Fitting a nanobody to a Pedobacter TonB C-terminal domain-containing protein

How do you cover an oily surface when charged groups sit right beside it? That is the problem at this site on a TonB C-terminal domain-containing protein from Pedobacter, whose sequence here may represent a single domain. Methionines and aromatic rings favor being buried, while neighboring acidic and basic side chains need either water or a polar partner.

Our target is: MKLLLTLLCTVICLTGLAQEKPQSDTTVYEFTVVQVMPKFKGGMKKFYEAVNANLQYPKGAKEAGIKGRVFLSFIVELDGRISNIKVDRKLGHGCDEAAIAAVQKTSFTEPAYYKDKPVRMLLNMPVGFGI

Our starting binder, a nanobody of 114 residues, is: QVQLVESGGGLVQAGGSLRLSCAASGSILGPFNLGWYRQAPGKQRELVAAISTRGRIKYADSVKGRFTLSRDNAKNTVYLQMNSLKPEDTAVYYCNVVLMFLYWGQGTQVTVSS

Backbone model:
């Protein structure tokens, strides 16, 4: 009787420790799944304006007449921060690095939601240079 | 600029079908999330169907089962096949990048008569 109660208590403690490991933190959702998109104060237009305001067109690229888009993807985290910025299509001439830096300086005010829970979400964004 | 051109609209009787096309200049379809939107007179634009960069497709509840979105990467074109059309589907239809609501074209008119 007492031995069985002690073993039950030990098993409950071990399962409690295992339950502290979040399994949902690795899932990244797409806009096709989420019910609520991430929010920026003043809307997505203000988000684009903030990124553009941070954008530093490399002098060499500008003088060489390099024009086009860098295509980024990134994750909007549960707290609205931007992480894991990747370049899906390069423009080169220092523009890729400038685009990353511009986005890195921004964050969303609210994350995406799925079934009333905050979720991590993948966003895709072109960043224009000289266009 | 990103250039997306809508076509394929017209007048059709209820129950009929139309196929809308969204042609993109350059190679912009691959890294973009693309959406079809519509706007009826006096109403706000609403998302009708969208395809993610990973190829997942989302439909508005009002068009599910009647509309089919597809992509032809060889032609840089996204299609919206609209079947079993209803008068409530009457609107101007627009193609746009999901995150870039800055550049709305003229759209293509779809009119469904009863």
């Amino acid at each position: 009787m007492k031995l069985l109660l002690t073993l039950l208590c030990t098993v409950i403690c071990l399962t409690g420790l295992a339950q502290e490991k979040p399994q949902s933190d690795t899932t990244v959702y797409e806009f096709t799944v989420v019910q609520v998109m991430p929010k920026f104060k003043g809307g997505m237009k203000k988000f684009y304006e903030a990124v553009n305001a941070n954008l530093q067109y490399p002098k060499g690229a500008k003088e060489a007449g390099i024009k086009g888009r860098v295509f980024l993807s990134f994750i909007v985290e549960l707290d609205g921060r931007i992480s894991n910025i990747k370049v899906d299509r390069k423009l080169g001439h220092g523009c890729d690095e400038a685009a990353i830096a511009a986005v890195q300086k921004t964050s969303f005010t609210e994350p995406a939601y799925y079934k009333d829970k905050p979720v991590r979400m993948l966003l895709n964004m072109p960043v224009g240079f000289g266009i | 600029q990103v250039q997306l051109v809508e076509s394929g609209g017209g007048l059709v009787q209820a129950g009929g079908s139309l196929r809308l096309s969204c042609a993109a200049s350059g190679s912009i379809l691959g890294p973009f999330n693309l959406g079809w939107y519509r706007q009826a007179p006096g109403k706000q634009r609403e998302l009708v169907a969208a395809i993610s960069t990973r190829g997942r497709i989302k439909y508005a509840d009002s068009v599910k089962g009647r509309f089919t979105l597809s992509r032809d990467n060889a032609k840089n074109t996204v299609y919206l096949q609209m079947n079993s059309l209803k008068p409530e589907d009457t609107a101007v239809y627009y193609c746009n990048v999901v995150l870039m609501f800055l550049y709305w074209g003229q759209g293509t008119q779809v009119t469904v008569s009863s």

The structures are computed, and every verdict on binding is a prediction drawn from a modeled interface, with nothing measured. Numbering runs sequentially along each chain rather than following an antibody scheme, and CDR1, CDR2 and CDR3 are the binder's three variable loops. Each trial edits the best design so far, which we call the reference.

Trial 1. The binder with Phe101Asp is predicted to be comparable to the reference. This CDR3 position has no steady contact with the target as either an aromatic ring or a small acid, which may explain the tolerance. Elsewhere, binder Lys58 gains a hydrogen bond to the backbone of target Val34, and binder Leu99 reaches target Met44, without net benefit. We keep the starting design.

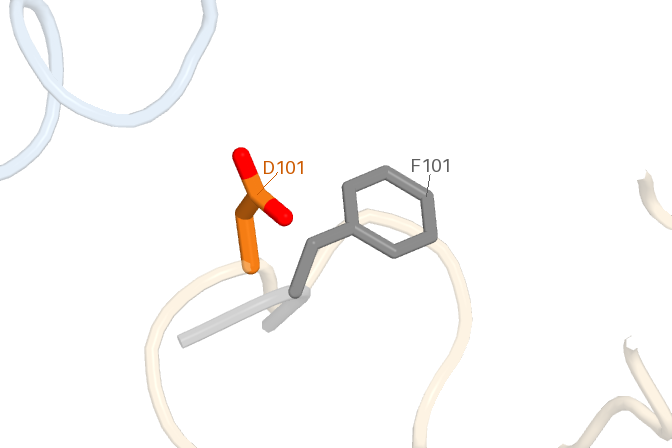
Phe101Asp, with the old side chain in gray and the new in orange; target residues, blue in these close-ups, are here too distant to be drawn. In every panel, a dashed line is a polar contact in that particular model; the text counts only contacts that most of the models share.

Trial 2. Introducing Ser52Val is expected to lower binding. In CDR2, the serine hydrogen-bonds to target Glu30 and rests against target Phe31. With valine, the model finds no reliable placement for the binder. Losing the hydroxyl and adding a branched carbon group beside a carboxylate is a plausible cause, and the serine stays.

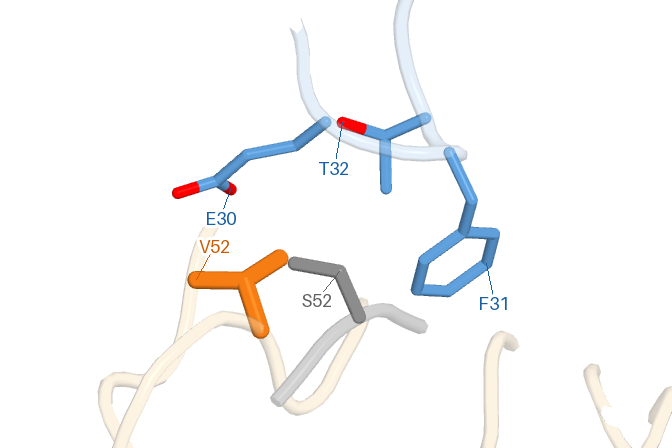
Ser52Val beside target Glu30, Phe31 and Thr32.

Trial 3. The modeled interaction between the target and the Leu99Arg variant suffers. This CDR3 leucine lies against target Met37 and Leu123, whereas the variant has no trustworthy bound arrangement. We can infer that a long, positively charged side chain is hard to accommodate on this nonpolar patch. The edit is dropped.

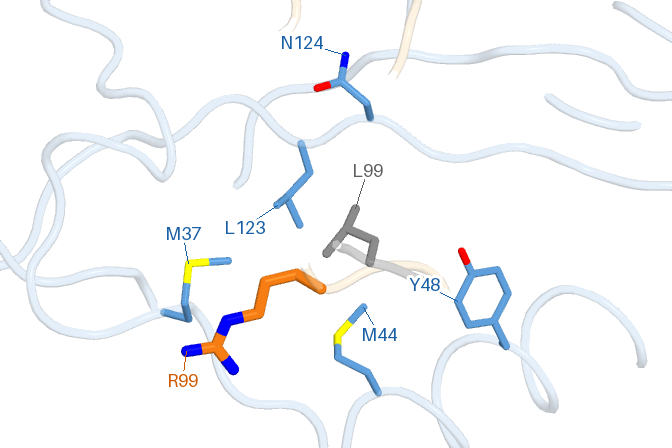
Leu99Arg with target Met37, Met44, Tyr48, Leu123 and Asn124.

Trial 4. With Ala50Thr + Ile51Gly, the binder is predicted to be weaker than the reference. In CDR2, Ala50 sits against target Phe31 and Ile51 only grazes that ring; after the edits, the binder cannot be placed with confidence. Threonine might crowd the ring, or glycine might loosen the local backbone, but we cannot separate the two. Neither is kept.

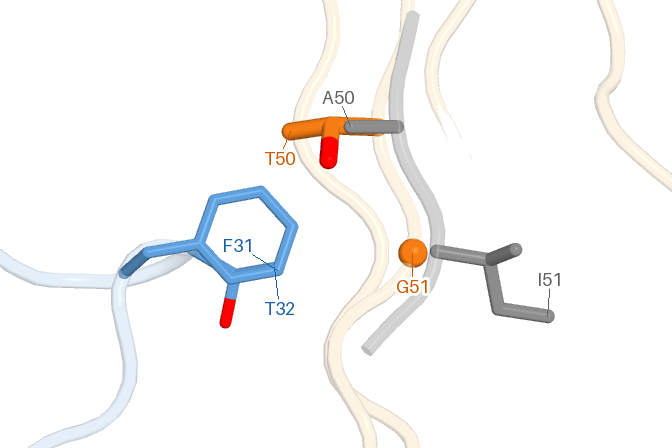
Ala50Thr + Ile51Gly laid onto the earlier design's pose, with target Phe31 and Thr32.

Trial 5. Introducing Phe32Leu raises predicted binding by a large margin. In CDR1, leucine meets the same target residues as the ring did, Phe71 and Pro126. The differences appear elsewhere: binder Arg56 gains a salt bridge to target Glu30, and binder Leu99 and Met100 both reach target Met44, with Met100 leaving target Pro126. Perhaps the smaller hydrophobic side chain lets the other loops settle more closely. This becomes the reference.

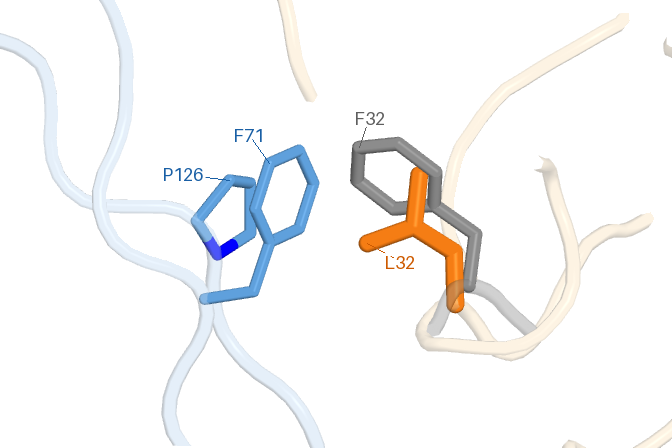
Phe32Leu next to target Phe71 and Pro126.

Trial 6. For the Met100Asn variant, the computed interaction suffers. The CDR3 methionine nestles among target Met44, Phe47, Phe74, Phe108, Leu123 and Met125, and makes a backbone hydrogen bond to target Tyr48. Asparagine merely leans on that tyrosine. A short polar side chain probably leaves the oily pocket unfilled, and a new contact between binder Leu102 and target Lys45 does not compensate. We retain methionine.

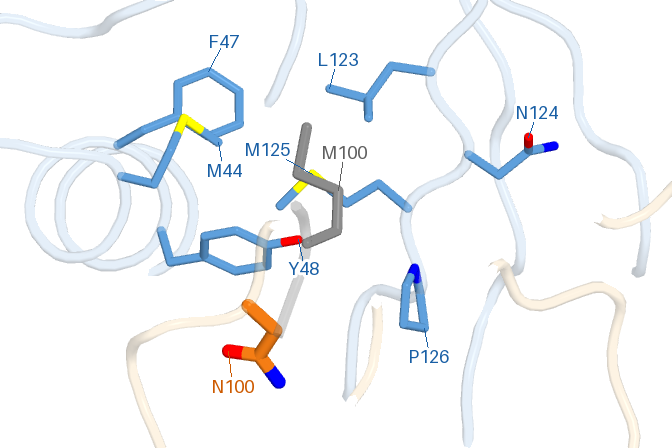
Met100Asn among target residues including Met44, Phe47, Tyr48, Leu123 and Met125.

Trial 7. The binder carrying Leu99Asn + Met100Pro is modeled as weaker than the reference. Binder position 99 keeps target Met37 but loses Pro38, Met44 and Leu123. Proline at 100 reaches only target Tyr48 and Met125, and the salt bridge from binder Arg56 to target Glu30 disappears. Reduced hydrophobic burial by CDR3 is a likely reason, although neither edit is isolated. Both are discarded.

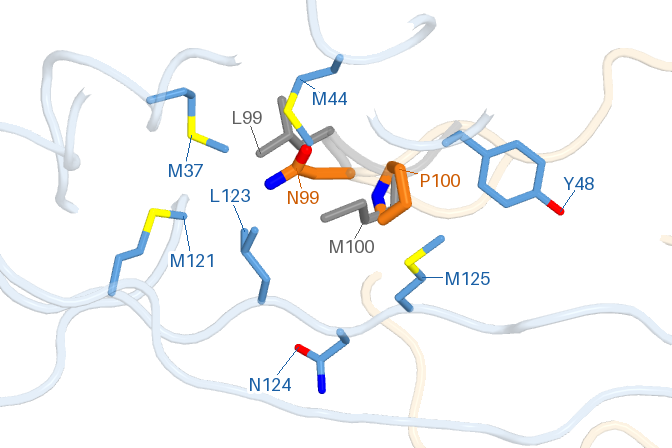
Leu99Asn + Met100Pro with target residues including Met37, Met44, Tyr48, Leu123 and Met125.

Trial 8. Introducing Thr53Ser is predicted to lower binding. The CDR2 threonine presses against target Asn124, while serine only skims target Glu30, Leu122 and Asn124. Both side chains carry a hydroxyl, so the result suggests that threonine's methyl group supplies useful packing or steadies the loop. Threonine stays.

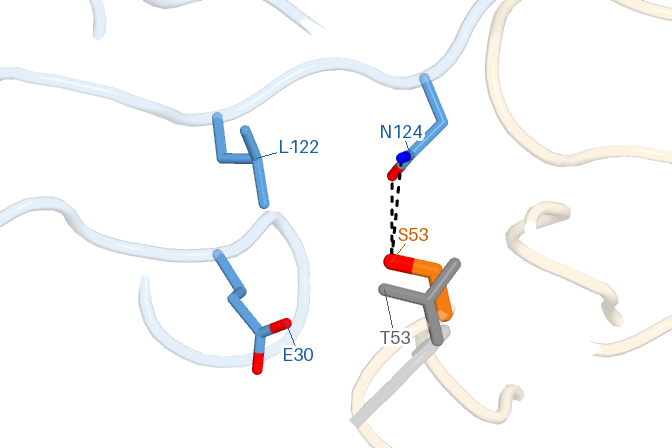
Thr53Ser near target Glu30, Leu122 and Asn124.

Trial 9. The predicted interaction between the target and the Pro31Tyr + Arg56Ser variant benefits. In CDR1, tyrosine preserves proline's contacts with target Phe71 and Arg89 and extends to Asp88; a ring with a polar tip plausibly suits this mixed surface. In CDR2, serine gives up the salt bridge to target Glu30, but stays against target Thr32 and adds a hydrogen bond to it. We cannot credit either edit alone, and both enter the reference.

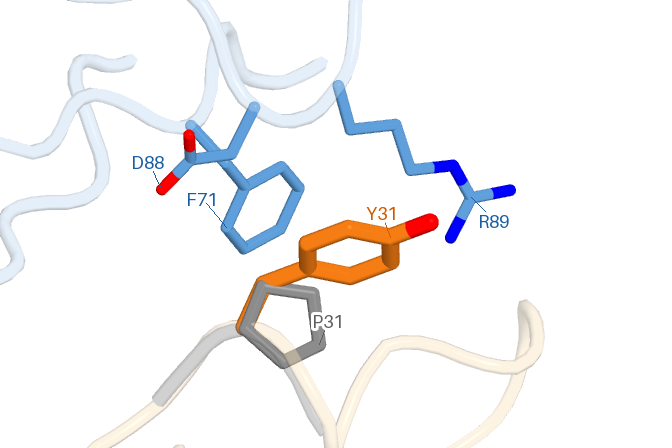
Pro31Tyr with target Phe71, Asp88 and Arg89.

Trial 10. With Leu99Phe, the binder is computed to be on a par with the reference. The ring maintains leucine's contacts with target Met37, Met44 and Leu123 and adds Pro38. This patch seems to have room for a larger hydrophobic group without rewarding it, so leucine remains.

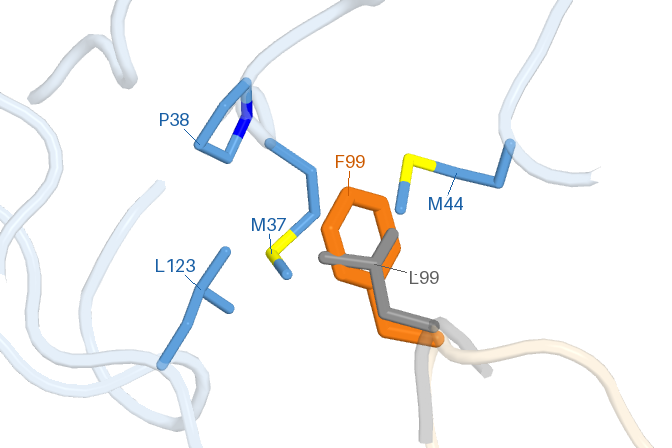
Leu99Phe beside target Met37, Pro38, Met44 and Leu123.

Trial 11. Introducing Leu99Asn + Leu102Asp is expected to leave binding intact. Asparagine loses target Leu123 and only brushes Met37 and Met44, while aspartate grazes target Lys45 from a CDR3 position that had no steady partner. Binder Gln1 gains a backbone hydrogen bond to target Arg69, and binder Met100 loses target Phe47. Tolerance of asparagine here hints that proline was the greater problem in trial 7, though the backgrounds differ. The reference is unchanged.

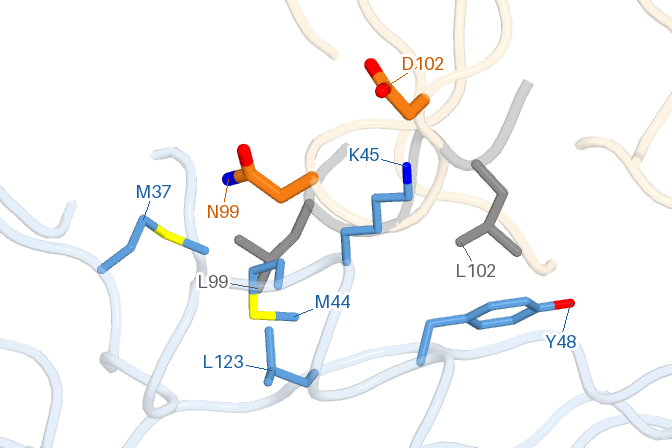
Leu99Asn + Leu102Asp with target Met37, Met44, Lys45, Tyr48 and Leu123.

Trial 12. The target's modeled interaction with the Leu99Tyr variant is essentially unaffected. Tyrosine holds on to target Met37 and Met44 and trades Leu123 for Phe31. Binder position 99 thus appears fairly permissive, with arginine the clear exception among the side chains tried. We stay with leucine.

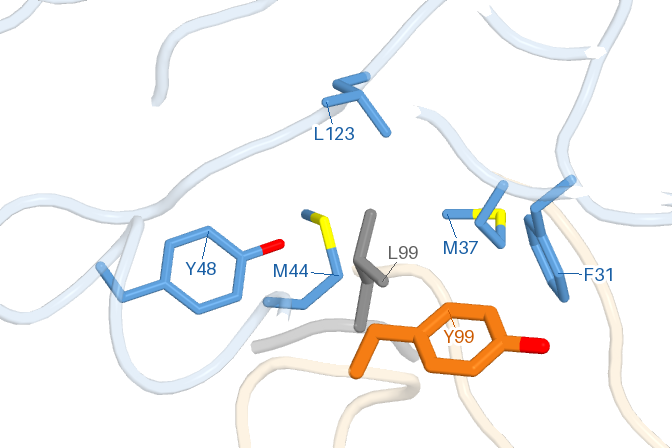
Leu99Tyr among target Phe31, Met37, Met44, Tyr48 and Leu123.

Trial 13. The binder with Leu102Ser is predicted to be about as strong as the reference. Neither side chain engages the target steadily, which probably makes the change in polarity inexpensive. Nearby, binder Met100 gains target Pro126 while losing Phe47 and Met125, with little net effect. The edit is not carried forward.

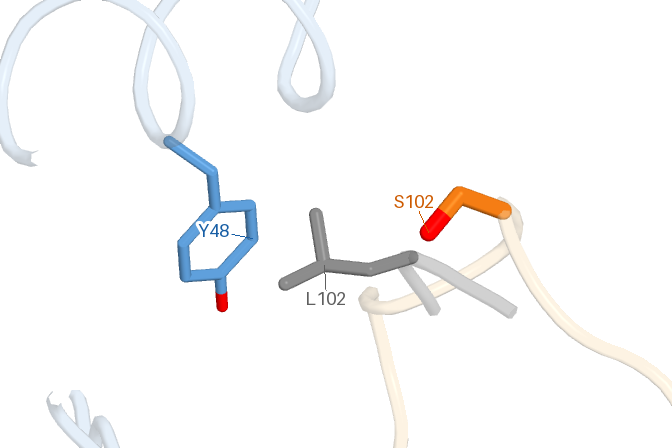
Leu102Ser near target Tyr48.

Trial 14. Introducing Ser27Arg leaves computed binding about where it was. The CDR1 serine has only a glancing contact with target Arg89, whereas arginine makes a backbone hydrogen bond to it. Meanwhile, binder Asn33 loses both its hydrogen bond and its packing with target Asn124. Gain and loss may cancel, and we keep serine.

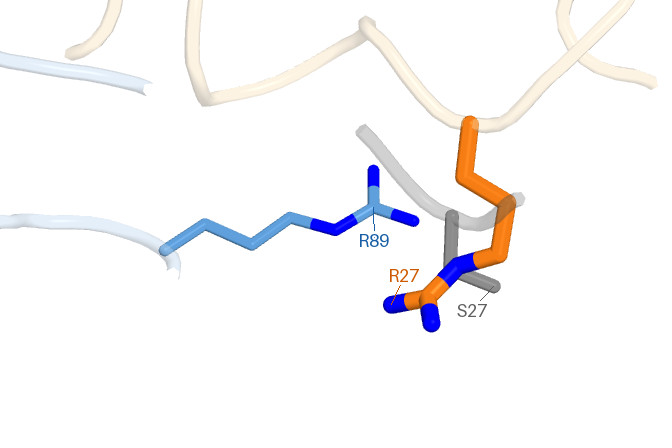
Ser27Arg alongside target Arg89.

Trial 15. With Phe101Asp, now made on the current reference, the predicted interaction benefits. Position 101 still has no steady target partner before or after, so direct contacts do not explain the result. Elsewhere, binder Gln1 gains a backbone hydrogen bond to target Arg69, binder Val2 meets target Pro126, and binder Leu102 meets target Lys45. The effect may be an indirect shift of CDR3 and the N-terminus. This same edit was neutral in trial 1, so its value seems to depend on the surrounding sequence. It joins the reference.

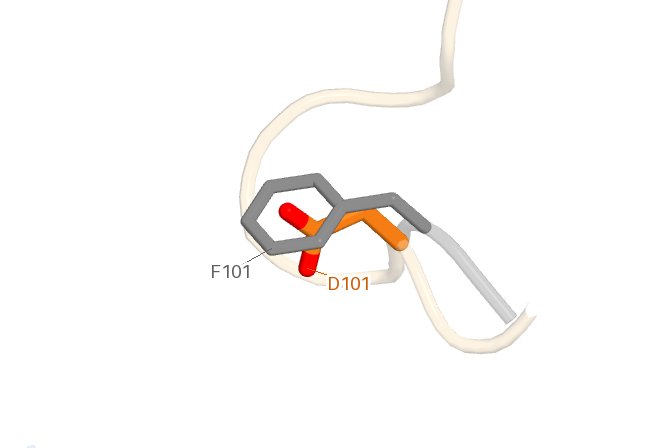
Phe101Asp, with no target residue near enough to be drawn.

Trial 16. The binder with Ile57Leu is modeled as comparable to the reference. At this CDR2 position, both isomers make only faint contact with target Thr32. Rearranging a hydrophobic side chain at the margin presumably changes little for the target, and isoleucine stays.

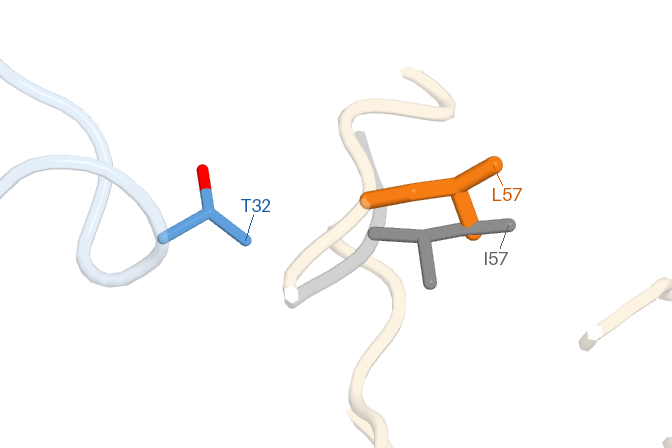
Ile57Leu next to target Thr32.

Trial 17. Introducing Thr53Lys + Met100Val is predicted to lower binding. Lysine maintains contact with target Asn124 and adds a salt bridge to target Asp88. Valine touches target Tyr48 and Pro126 but gives up Met44, Phe47, Leu123 and Met125. Given trial 6, the vacated pocket is the likelier cause, although lysine's own effect remains unknown. Neither edit is retained.

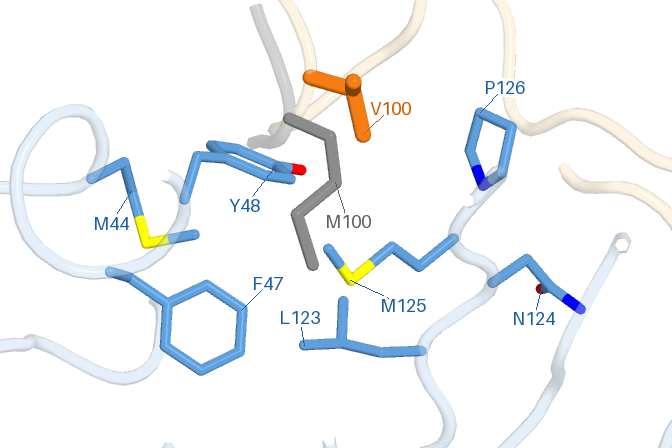
Met100Val with target residues including Met44, Phe47, Tyr48, Met125 and Pro126.

Trial 18. The computed interaction between the target and the Met100Pro + Leu102Gly variant suffers. Proline keeps target Tyr48 and Met125 but loses Met44, Phe47 and Leu123. Binder Leu102 by now rests on target Lys45 and Tyr48, and glycine holds neither. Both edits remove packing and alter backbone flexibility, so either could contribute. The reference stands.

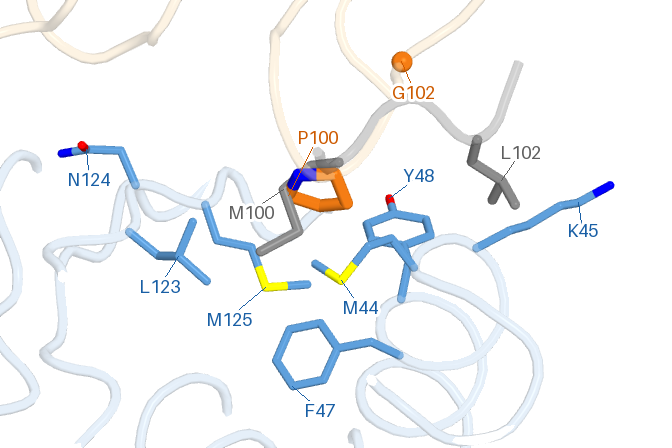
Met100Pro + Leu102Gly with target residues including Met44, Lys45, Phe47, Tyr48 and Met125.

The best design overall is therefore the one from trial 15, carrying Pro31Tyr + Phe32Leu + Arg56Ser + Phe101Asp. It is predicted to bind far better than the start, with a confidently modeled interface.

Its sequence is: QVQLVESGGGLVQAGGSLRLSCAASGSILGYLNLGWYRQAPGKQRELVAAISTRGSIKYADSVKGRFTLSRDNAKNTVYLQMNSLKPEDTAVYYCNVVLMDLYWGQGTQVTVSS

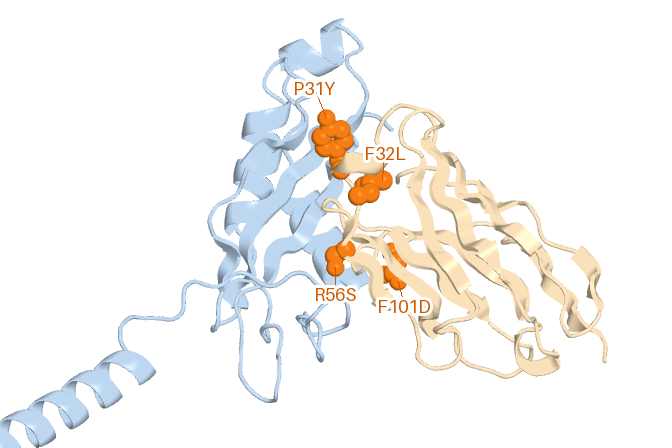
The whole final complex, with the target pale blue, the binder pale orange and the side chains that differ from the start as orange spheres.

So what does this target want? In CDR3, the predictions favor a long, flexible hydrophobic side chain at binder position 100, where methionine reaches among target Met44, Phe47, Tyr48, Leu123 and Met125. Binder position 99 accepts leucine or an aromatic ring. Aspartate at 101 is favored once the other retained edits are present, apparently acting indirectly.

In CDR1, the predictions strongly favor leucine over phenylalanine at 32, against target Phe71 and Pro126. Tyrosine at binder position 31 is favored as a pair with serine at 56. Around target Glu30, Phe31 and Asn124, the favored design keeps compact residues: binder Asn33 and Ser52 for hydrogen bonds, and Ala50 and Thr53 for close packing.

On the binder, the predictions argue against shortening Met100, putting arginine at 99, replacing Ser52 with valine, trimming Thr53 to serine, or combining threonine at 50 with glycine at 51. They favor keeping the oily pocket filled while preserving the small polar contacts nearby.